User: I have a nanobody designed against a plasmid stabilization protein from Gammaproteobacteria.

Target: MTYSLSIHREAKKDIKKLHPHIRNRIITALEQISENPRLYGSILLSGYTDLYRYRVGHHRIIYRINDDELEILVLDAKPRGEAYKKY

Starting design: EVQLLESGGGLVQPGGSLRLSCAASGFTFDYYSMSWVRQAPGKGPEWVSGIEVFLGATYYARSVEGRFTISRDNSKNTLYLQMNSLRAEDTAVYYCAKVHGLSVEIGPGDKYHRGQGTLVTVSS

Backbone model:
Amino acid sequence: MTYSLSIHREAKKDIKKLHPHIRNRIITALEQISENPRLYGSILLSGYTDLYRYRVGHHRIIYRINDDELEILVLDAKPRGEAYKKY
Amino acid sequence: EVQLLESGGGLVQPGGSLRLSCAASGFTFDYYSMSWVRQAPGKGPEWVSGIEVFLGATYYARSVEGRFTISRDNSKNTLYLQMNSLRAEDTAVYYCAKVHGLSVEIGPGDKYHRGQGTLVTVSS
Repeated sequence: MTYSLSIHREAKKDIKKLHPHIRNRIITALEQISENPRLYGSILLSGYTDLYRYRVGHHRIIYRINDDELEILVLDAKPRGEAYKKY
Repeated sequence: EVQLLESGGGLVQPGGSLRLSCAASGFTFDYYSMSWVRQAPGKGPEWVSGIEVFLGATYYARSVEGRFTISRDNSKNTLYLQMNSLRAEDTAVYYCAKVHGLSVEIGPGDKYHRGQGTLVTVSS
């Protein structure tokens, strides 16, 4: 494991309320992201240099990569297709 | 800069209790899982206990389960270890650890940041 993961309070809330089956799949994806932050399926968000999205079932993980510090900040893990967008 | 300051160690008789504290600064404390690691004289580091970031679930090494209790107070940026029924084999320097991955158990080769530690001596 090369990158340190930090979990923003919004992402913590998102993940905590999920059914255990989908929560476990998201946790597994986060481990994969920590080992390879730009893994196949990870998409750089338009207009950003460091903000990525990764899909897990009907959810998507938004995260920021800091290569200088070898850190990943997990911002949220919401259902795809929510009406409003922060990013 | 990540800073972890352990305190609460000391000399105690077998069967006694101690409460360790770890003051955290330089990072957003509640974004991370946290653990305790100890190192006895002449031995390698041994993971003791952890508390994970999502649900606050607690985990313990078999050698301390039932005797030690990990807890955290995110409003005070503080991690705790309540140690009861202490034994001579619990003698070690105890380190507070900021975990870099999602698993709270710290094994060989895992990355973590720790403080300078606090000495616990259990002797009759």

How does it sit on the target?

Advisor: All three binding loops take part, with residues numbered sequentially along each chain rather than by an antibody scheme. The structures and binding outcomes here are all computational predictions, not measured results. The binder's Tyr31 in CDR1 and His100 in CDR3 form backbone hydrogen bonds with Ile7 and Leu5 of a target strand. Phe54 in CDR2 and Leu102 in CDR3 cover a hydrophobic patch formed by those strand residues and the target's helical Ile15, Ile27 and Leu30.

User: What happens with Leu55Ile and Leu102Val together?

Advisor: Leu55 in CDR2 rests on the target's Lys16, and Leu102 on its Leu5, Ile27, Leu30 and Glu31. The candidate ranks about level, so the start remains the parent, the design that substitutions are made on and compared with. Ile55 adds the target's Arg23, Val102 loses Leu5, and the binder's Phe54 picks up Leu30. These small shifts may offset one another.

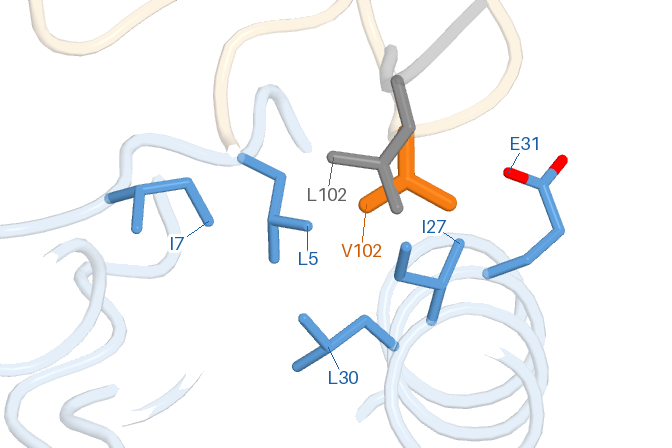
Leu102Val is shown with the old side chain gray, the new one orange, and target Leu5, Ile7, Ile27, Leu30 and Glu31 blue. The close-ups each come from a single predicted structure, whose polar contacts are dashed; a bond that most other predictions lack is treated as absent in the text.

User: And Tyr31Phe?

Advisor: Tyr31 lies against the target's Ser6, Ile7, His8, Arg9 and Leu73. The candidate ranks worse, and the model cannot place it with confidence. Only a hydroxyl is removed, which suggests that this partly polar surface favors a ring with a polar tip.

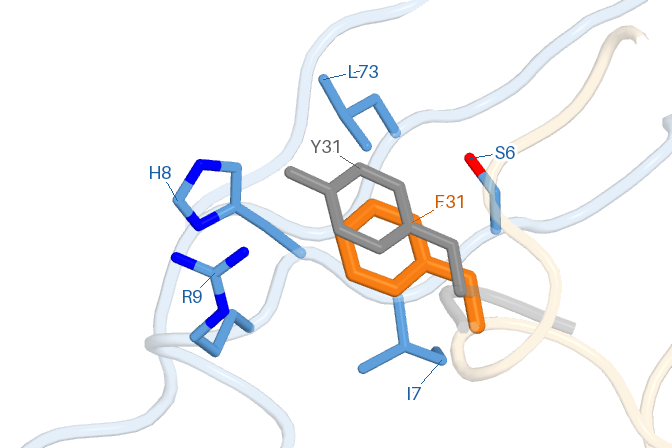
Tyr31Phe is shown with target Ser6, Ile7, His8, Arg9 and Leu73.

User: What about Val53Trp with Phe54Arg?

Advisor: In CDR2, Val53 grazes the target's Ile7 and Lys12, while Phe54 covers Ile7, Ile15 and Ile27. The pair brings a large predicted loss, with no reliable pose. Tryptophan may crowd the interface, or arginine may put charge on the hydrophobic patch, but this candidate cannot separate the two.

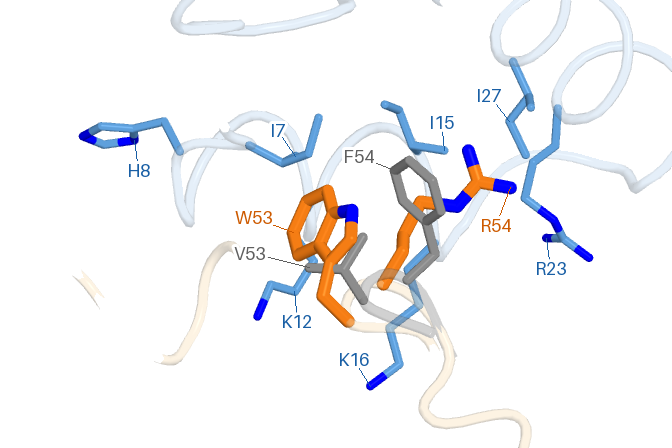
Val53Trp and Phe54Arg are laid onto the parent's pose, near target Ile7, Lys12, Ile15 and Ile27.

User: How does Tyr32His fare?

Advisor: Tyr32 in CDR1 leans on the target's Ser6. Histidine comes out ahead in the prediction, and this candidate becomes the parent. His32 keeps that contact and hydrogen-bonds to Ser6 and the Leu5 backbone, while the binder's Leu102 gains the target's Ile7. The smaller ring probably brings its nitrogens within reach of the strand's polar groups.

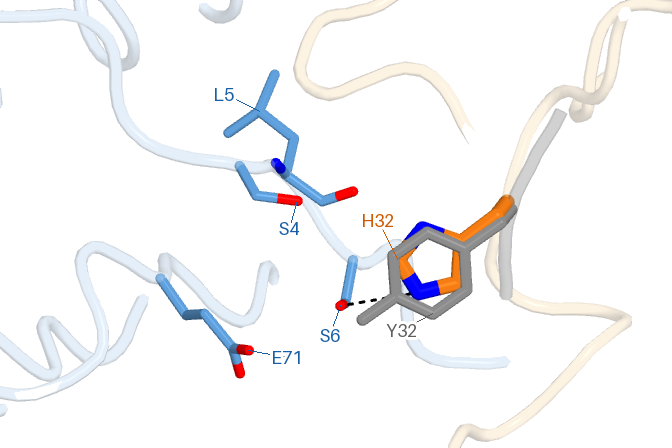
Tyr32His is shown with target Ser4, Leu5, Ser6 and Glu71.

User: And Val53Tyr?

Advisor: In this parent, Val53 sits against the target's Lys12. The candidate ranks far worse and has no dependable placement. A large aromatic ring probably lacks room here, which would also fit the earlier candidate containing Trp53.

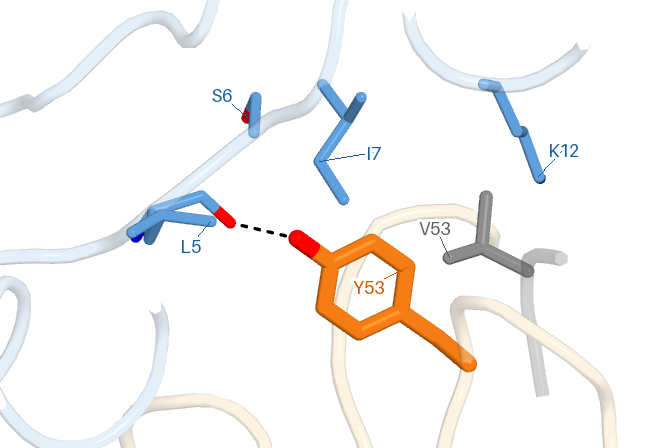
Val53Tyr appears beside target Leu5, Ser6, Ile7 and Lys12.

User: What does Phe54Ile do?

Advisor: Phe54 contacts the target's Ile7, Ile15 and Ile27. The substitution gives a large predicted gain and is carried forward. Ile54 keeps Ile15 and Ile27, and the neighboring Leu55 now reaches the target's Arg23. A more compact side chain that is still fully hydrophobic may let CDR2 settle better against the helices.

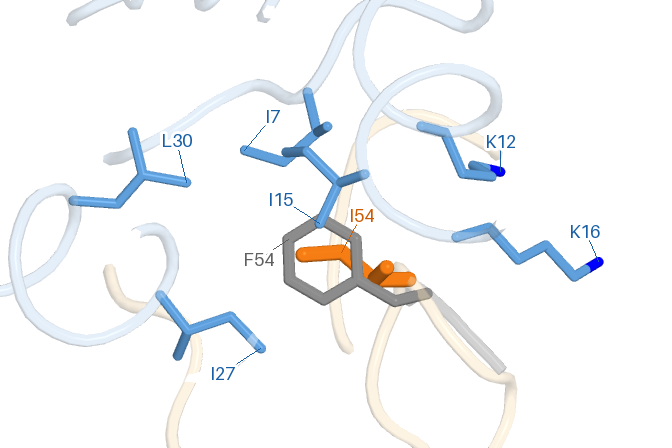
Phe54Ile is shown among target Ile7, Lys12, Ile15, Lys16, Ile27 and Leu30.

User: What about Ala57Thr?

Advisor: Ala57 in CDR2 has no lasting contact with the target. The ranking is essentially unchanged, and the parent stays. Threonine makes no lasting contact either, so the position seems to lie outside the interface.

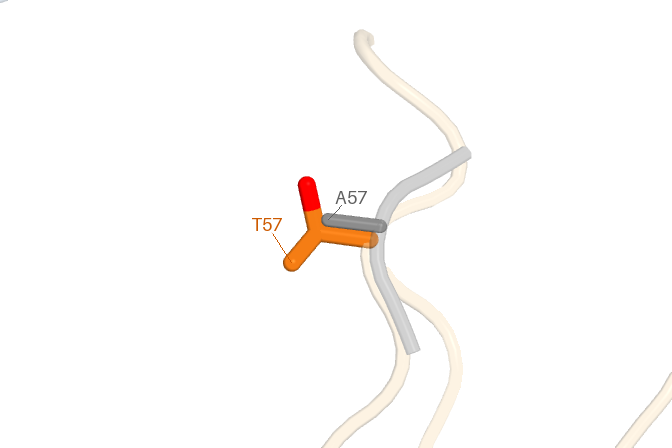
Ala57Thr is shown with no target residue near enough to draw.

User: And Gly101Phe?

Advisor: Gly101 in CDR3 only brushes the target's Leu5. This candidate comes out behind in the prediction. Phe101 does reach the target's Thr2, but the loop may need glycine's small size or flexibility more than an added contact.

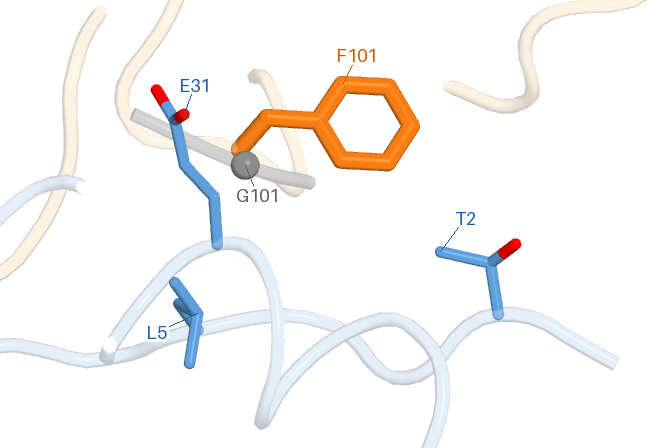
Gly101Phe appears with target Thr2, Leu5 and Glu31.

User: How about Ser33Thr?

Advisor: Ser33 in CDR1 makes no consistent target contact. The candidate ranks better and becomes the parent. Thr33 also stays clear of the target, though the binder's Ile54 gains the target's Lys16. An effect on loop shape is possible, but direct contacts do not explain the result.

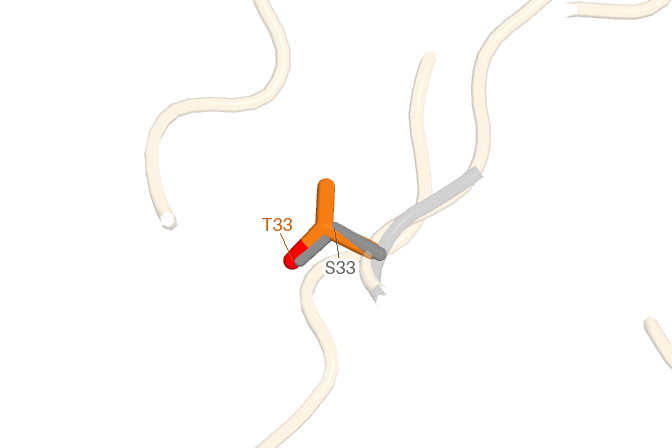
Ser33Thr is shown without target residues, as none is close enough.

User: What happens with Gly101Asp?

Advisor: In the current parent, Gly101 has no persistent target contact. The predicted loss is large. Asp101 merely skims the target's Leu5 and Ser34. Since phenylalanine also loses here, a side chain may itself be the problem, and a charge beside the hydrophobic patch could add to the cost.

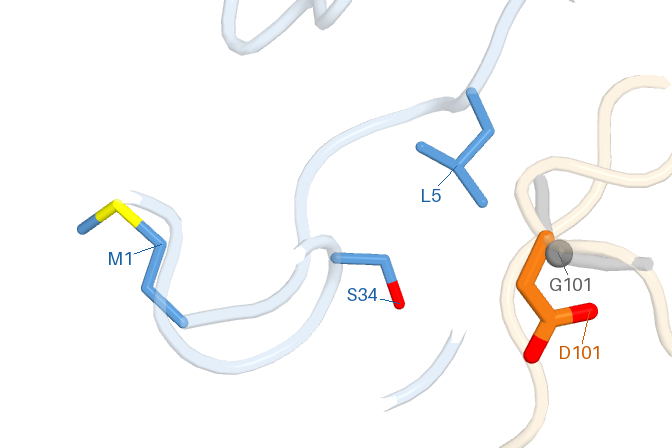
Gly101Asp is shown with target Met1, Leu5 and Ser34.

User: And Leu102Asn?

Advisor: Leu102 nestles among the target's Leu5, Ile7, Ile27 and Leu30. Asparagine ranks far worse. It touches only Leu5 and Glu31, and the binder's Ile54 loses the target's Lys16 and Ile27. Although similar to leucine in size, the polar amide probably suits the patch poorly, and the disturbance seems to spread to CDR2.

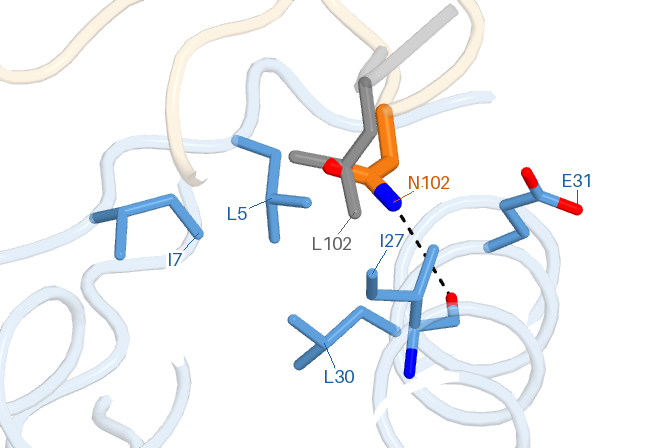
Leu102Asn appears among target Leu5, Ile7, Ile27, Leu30 and Glu31.

User: What does His100Ala do?

Advisor: His100 rests on the target's Ser4 and shares a backbone hydrogen bond with Leu5. The candidate comes out about even and is not kept. Ala100 preserves both interactions, though the binder's Ile54 loses the target's Lys16. This position appears to work mainly through its backbone, with little need for the ring.

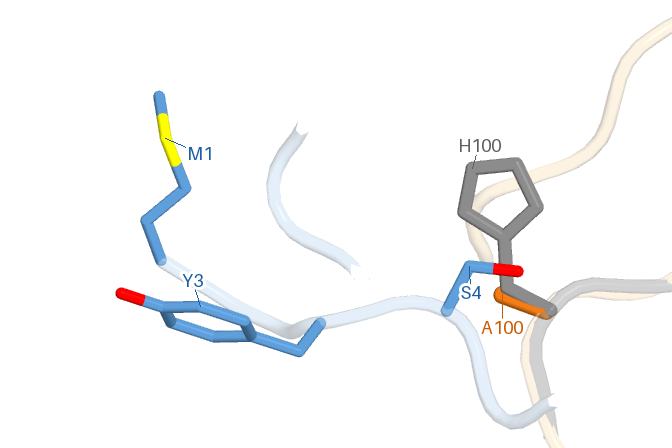
His100Ala is shown with target Met1, Tyr3 and Ser4.

User: How does Ile54Glu fare?

Advisor: Ile54 lies against the target's Ile15, Lys16 and Ile27. Glutamate comes out far behind in the prediction, with no trustworthy pose. Burying a carboxylate against isoleucines likely costs more than the nearby lysine could repay.

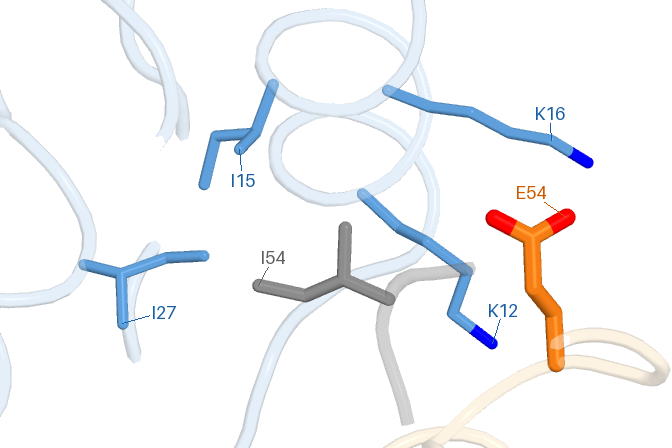
Ile54Glu is laid onto the parent's pose, beside target Lys12, Ile15, Lys16 and Ile27.

User: What about Val104Pro with Asp110Thr?

Advisor: Neither of these CDR3 residues holds a contact with the target. Together the substitutions give a predicted gain, and both enter the parent. The new residues hold no contact either, so the interface offers no explanation. Proline might stiffen the loop in a useful shape, but neither substitution can be credited alone.

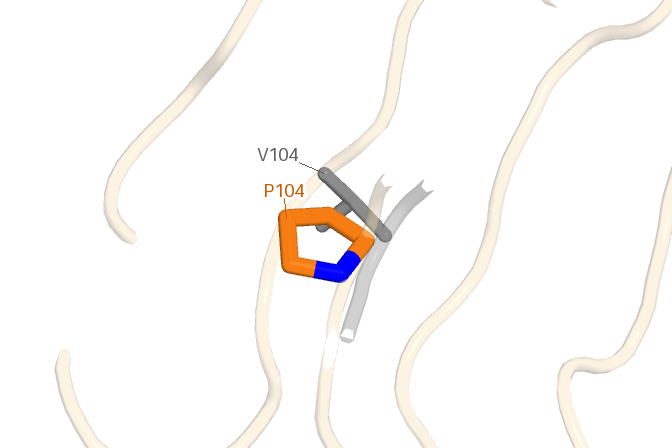
Val104Pro is shown with no target residue within drawing range.

User: And Leu55Asp with Lys111Thr?

Advisor: Leu55 lies along the target's Lys16 and Arg23, and Lys111 in CDR3 meets its Thr2. The candidate ranks worse. Asp55 keeps Lys16 and forms a salt bridge with Arg23, while Thr111 hardly reaches Thr2. An exposed salt bridge may not make up for lost nonpolar packing, though either substitution could be responsible.

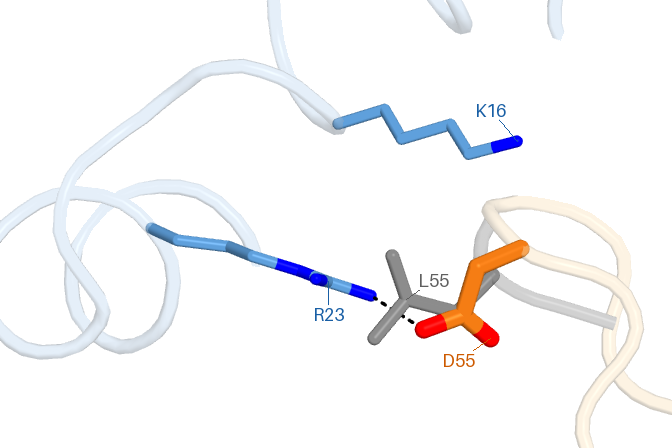
Leu55Asp appears beside target Lys16 and Arg23.

User: What happens with Leu102Tyr?

Advisor: Leu102 now contacts the target's Leu5, Ile7, Ile27, Leu30 and Glu31, with a backbone hydrogen bond to Glu31. Tyrosine ranks about the same, so leucine stays. Tyr102 touches only Ile27 and Glu31, while the binder's Tyr31 gains a hydrogen bond to the target's His8. The ring may supply enough nonpolar surface to stand in for leucine.

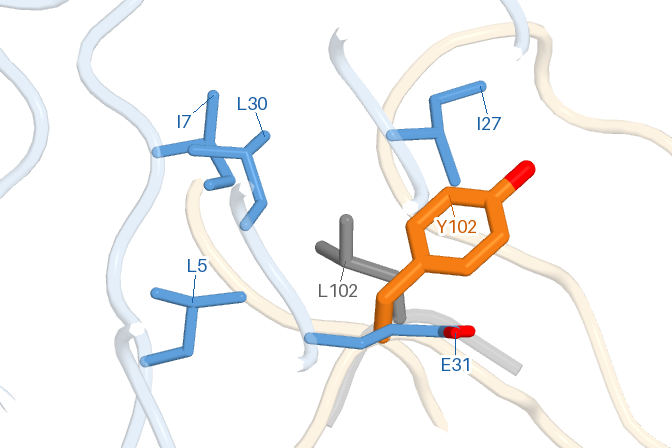
Leu102Tyr is shown with target Leu5, Ile7, Ile27, Leu30 and Glu31.

User: And Leu102Lys?

Advisor: The parent's leucine spans the same target patch, from Leu5 to Glu31. Lysine brings a large predicted loss. It retains only Ile27 and forms no salt bridge with Glu31, although the bond from binder Tyr31 to target His8 appears again. As with asparagine, a strongly polar group seems ill suited to this hydrophobic site.

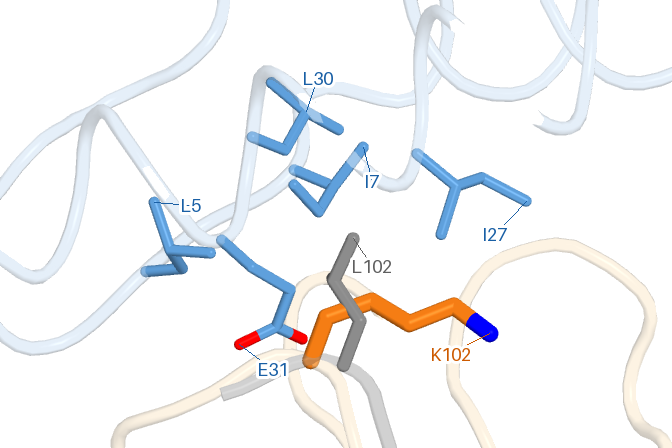
Leu102Lys appears among target Leu5, Ile7, Ile27, Leu30 and Glu31.

User: How about Leu102Ile?

Advisor: Again the starting point is leucine on the patch, hydrogen-bonded through its backbone to the target's Glu31. The prediction is roughly a tie, and the parent is unchanged. Ile102 keeps that bond and the target's Leu5, Ile27 and Leu30. Hydrophobic character appears to matter more here than exact shape.

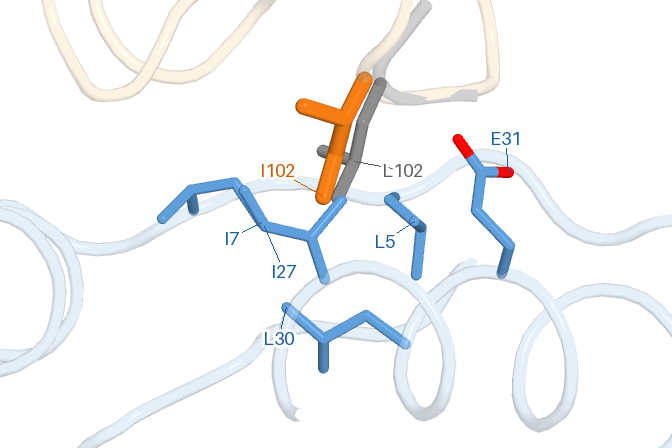
Leu102Ile is shown beside target Leu5, Ile7, Ile27, Leu30 and Glu31.

User: What does Ile54Thr do?

Advisor: In this parent, Ile54 touches the target's Ile7, Ile15 and Lys16. The candidate ranks far worse. Thr54 holds on to Ile15 alone. Threonine branches like isoleucine but is shorter and carries a hydroxyl, so the position probably depends on nonpolar bulk more than on branching.

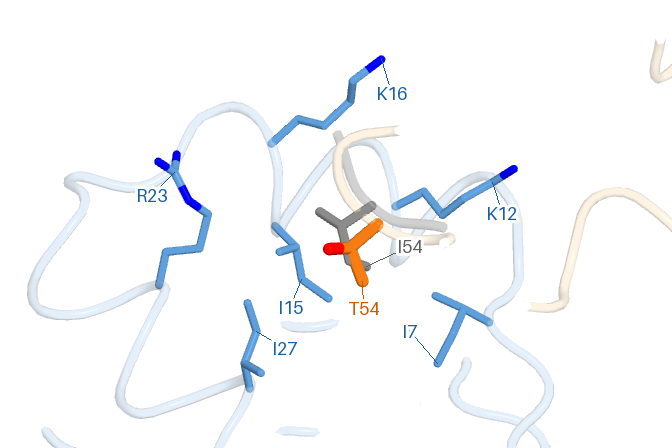
Ile54Thr appears with target Ile7, Lys12, Ile15, Lys16, Arg23 and Ile27.

User: Which design is best overall?

Advisor: It is the one carrying Tyr32His, Ser33Thr, Phe54Ile, Val104Pro and Asp110Thr. It ranks far better than the start, and its interface is predicted with confidence.

Final design: EVQLLESGGGLVQPGGSLRLSCAASGFTFDYHTMSWVRQAPGKGPEWVSGIEVILGATYYARSVEGRFTISRDNSKNTLYLQMNSLRAEDTAVYYCAKVHGLSPEIGPGTKYHRGQGTLVTVSS

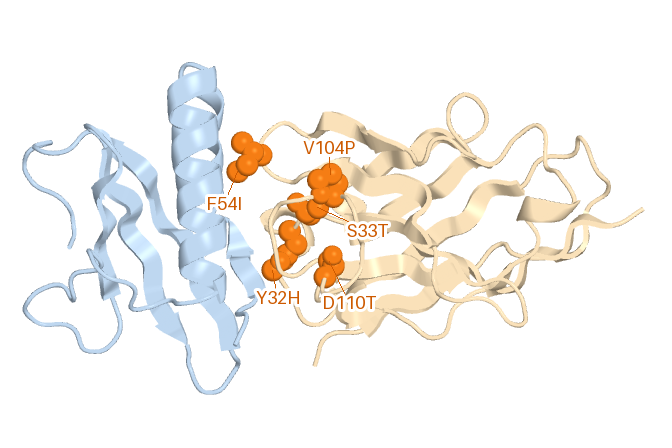
The whole final complex is shown with the target pale blue, the binder pale orange, and side chains that differ from the start as orange spheres.

User: So what does this target want from a binder?

Advisor: The predictions favor hydrogen bonds along the target's strand and hydrophobic cover for the adjoining patch. On the strand, binder positions 31 and 100 pair through their backbones. Tyrosine is preferred to phenylalanine at 31 and histidine to tyrosine at 32, while 100 accepts alanine.

On the patch, binder position 54 does best with isoleucine, and 102 accepts leucine, isoleucine or tyrosine. Beside them, the predictions favor keeping Val53 and Gly101, and keeping Leu55 and Lys111 at least as a pair. They also favor Thr33 and the combination of Pro104 and Thr110, which have no steady target contact.

The choices to avoid are charged or small polar residues at 54 and 102, a large aromatic at 53, and bulk or negative charge at 101. A new contact, even a salt bridge, does not by itself mean better predicted binding.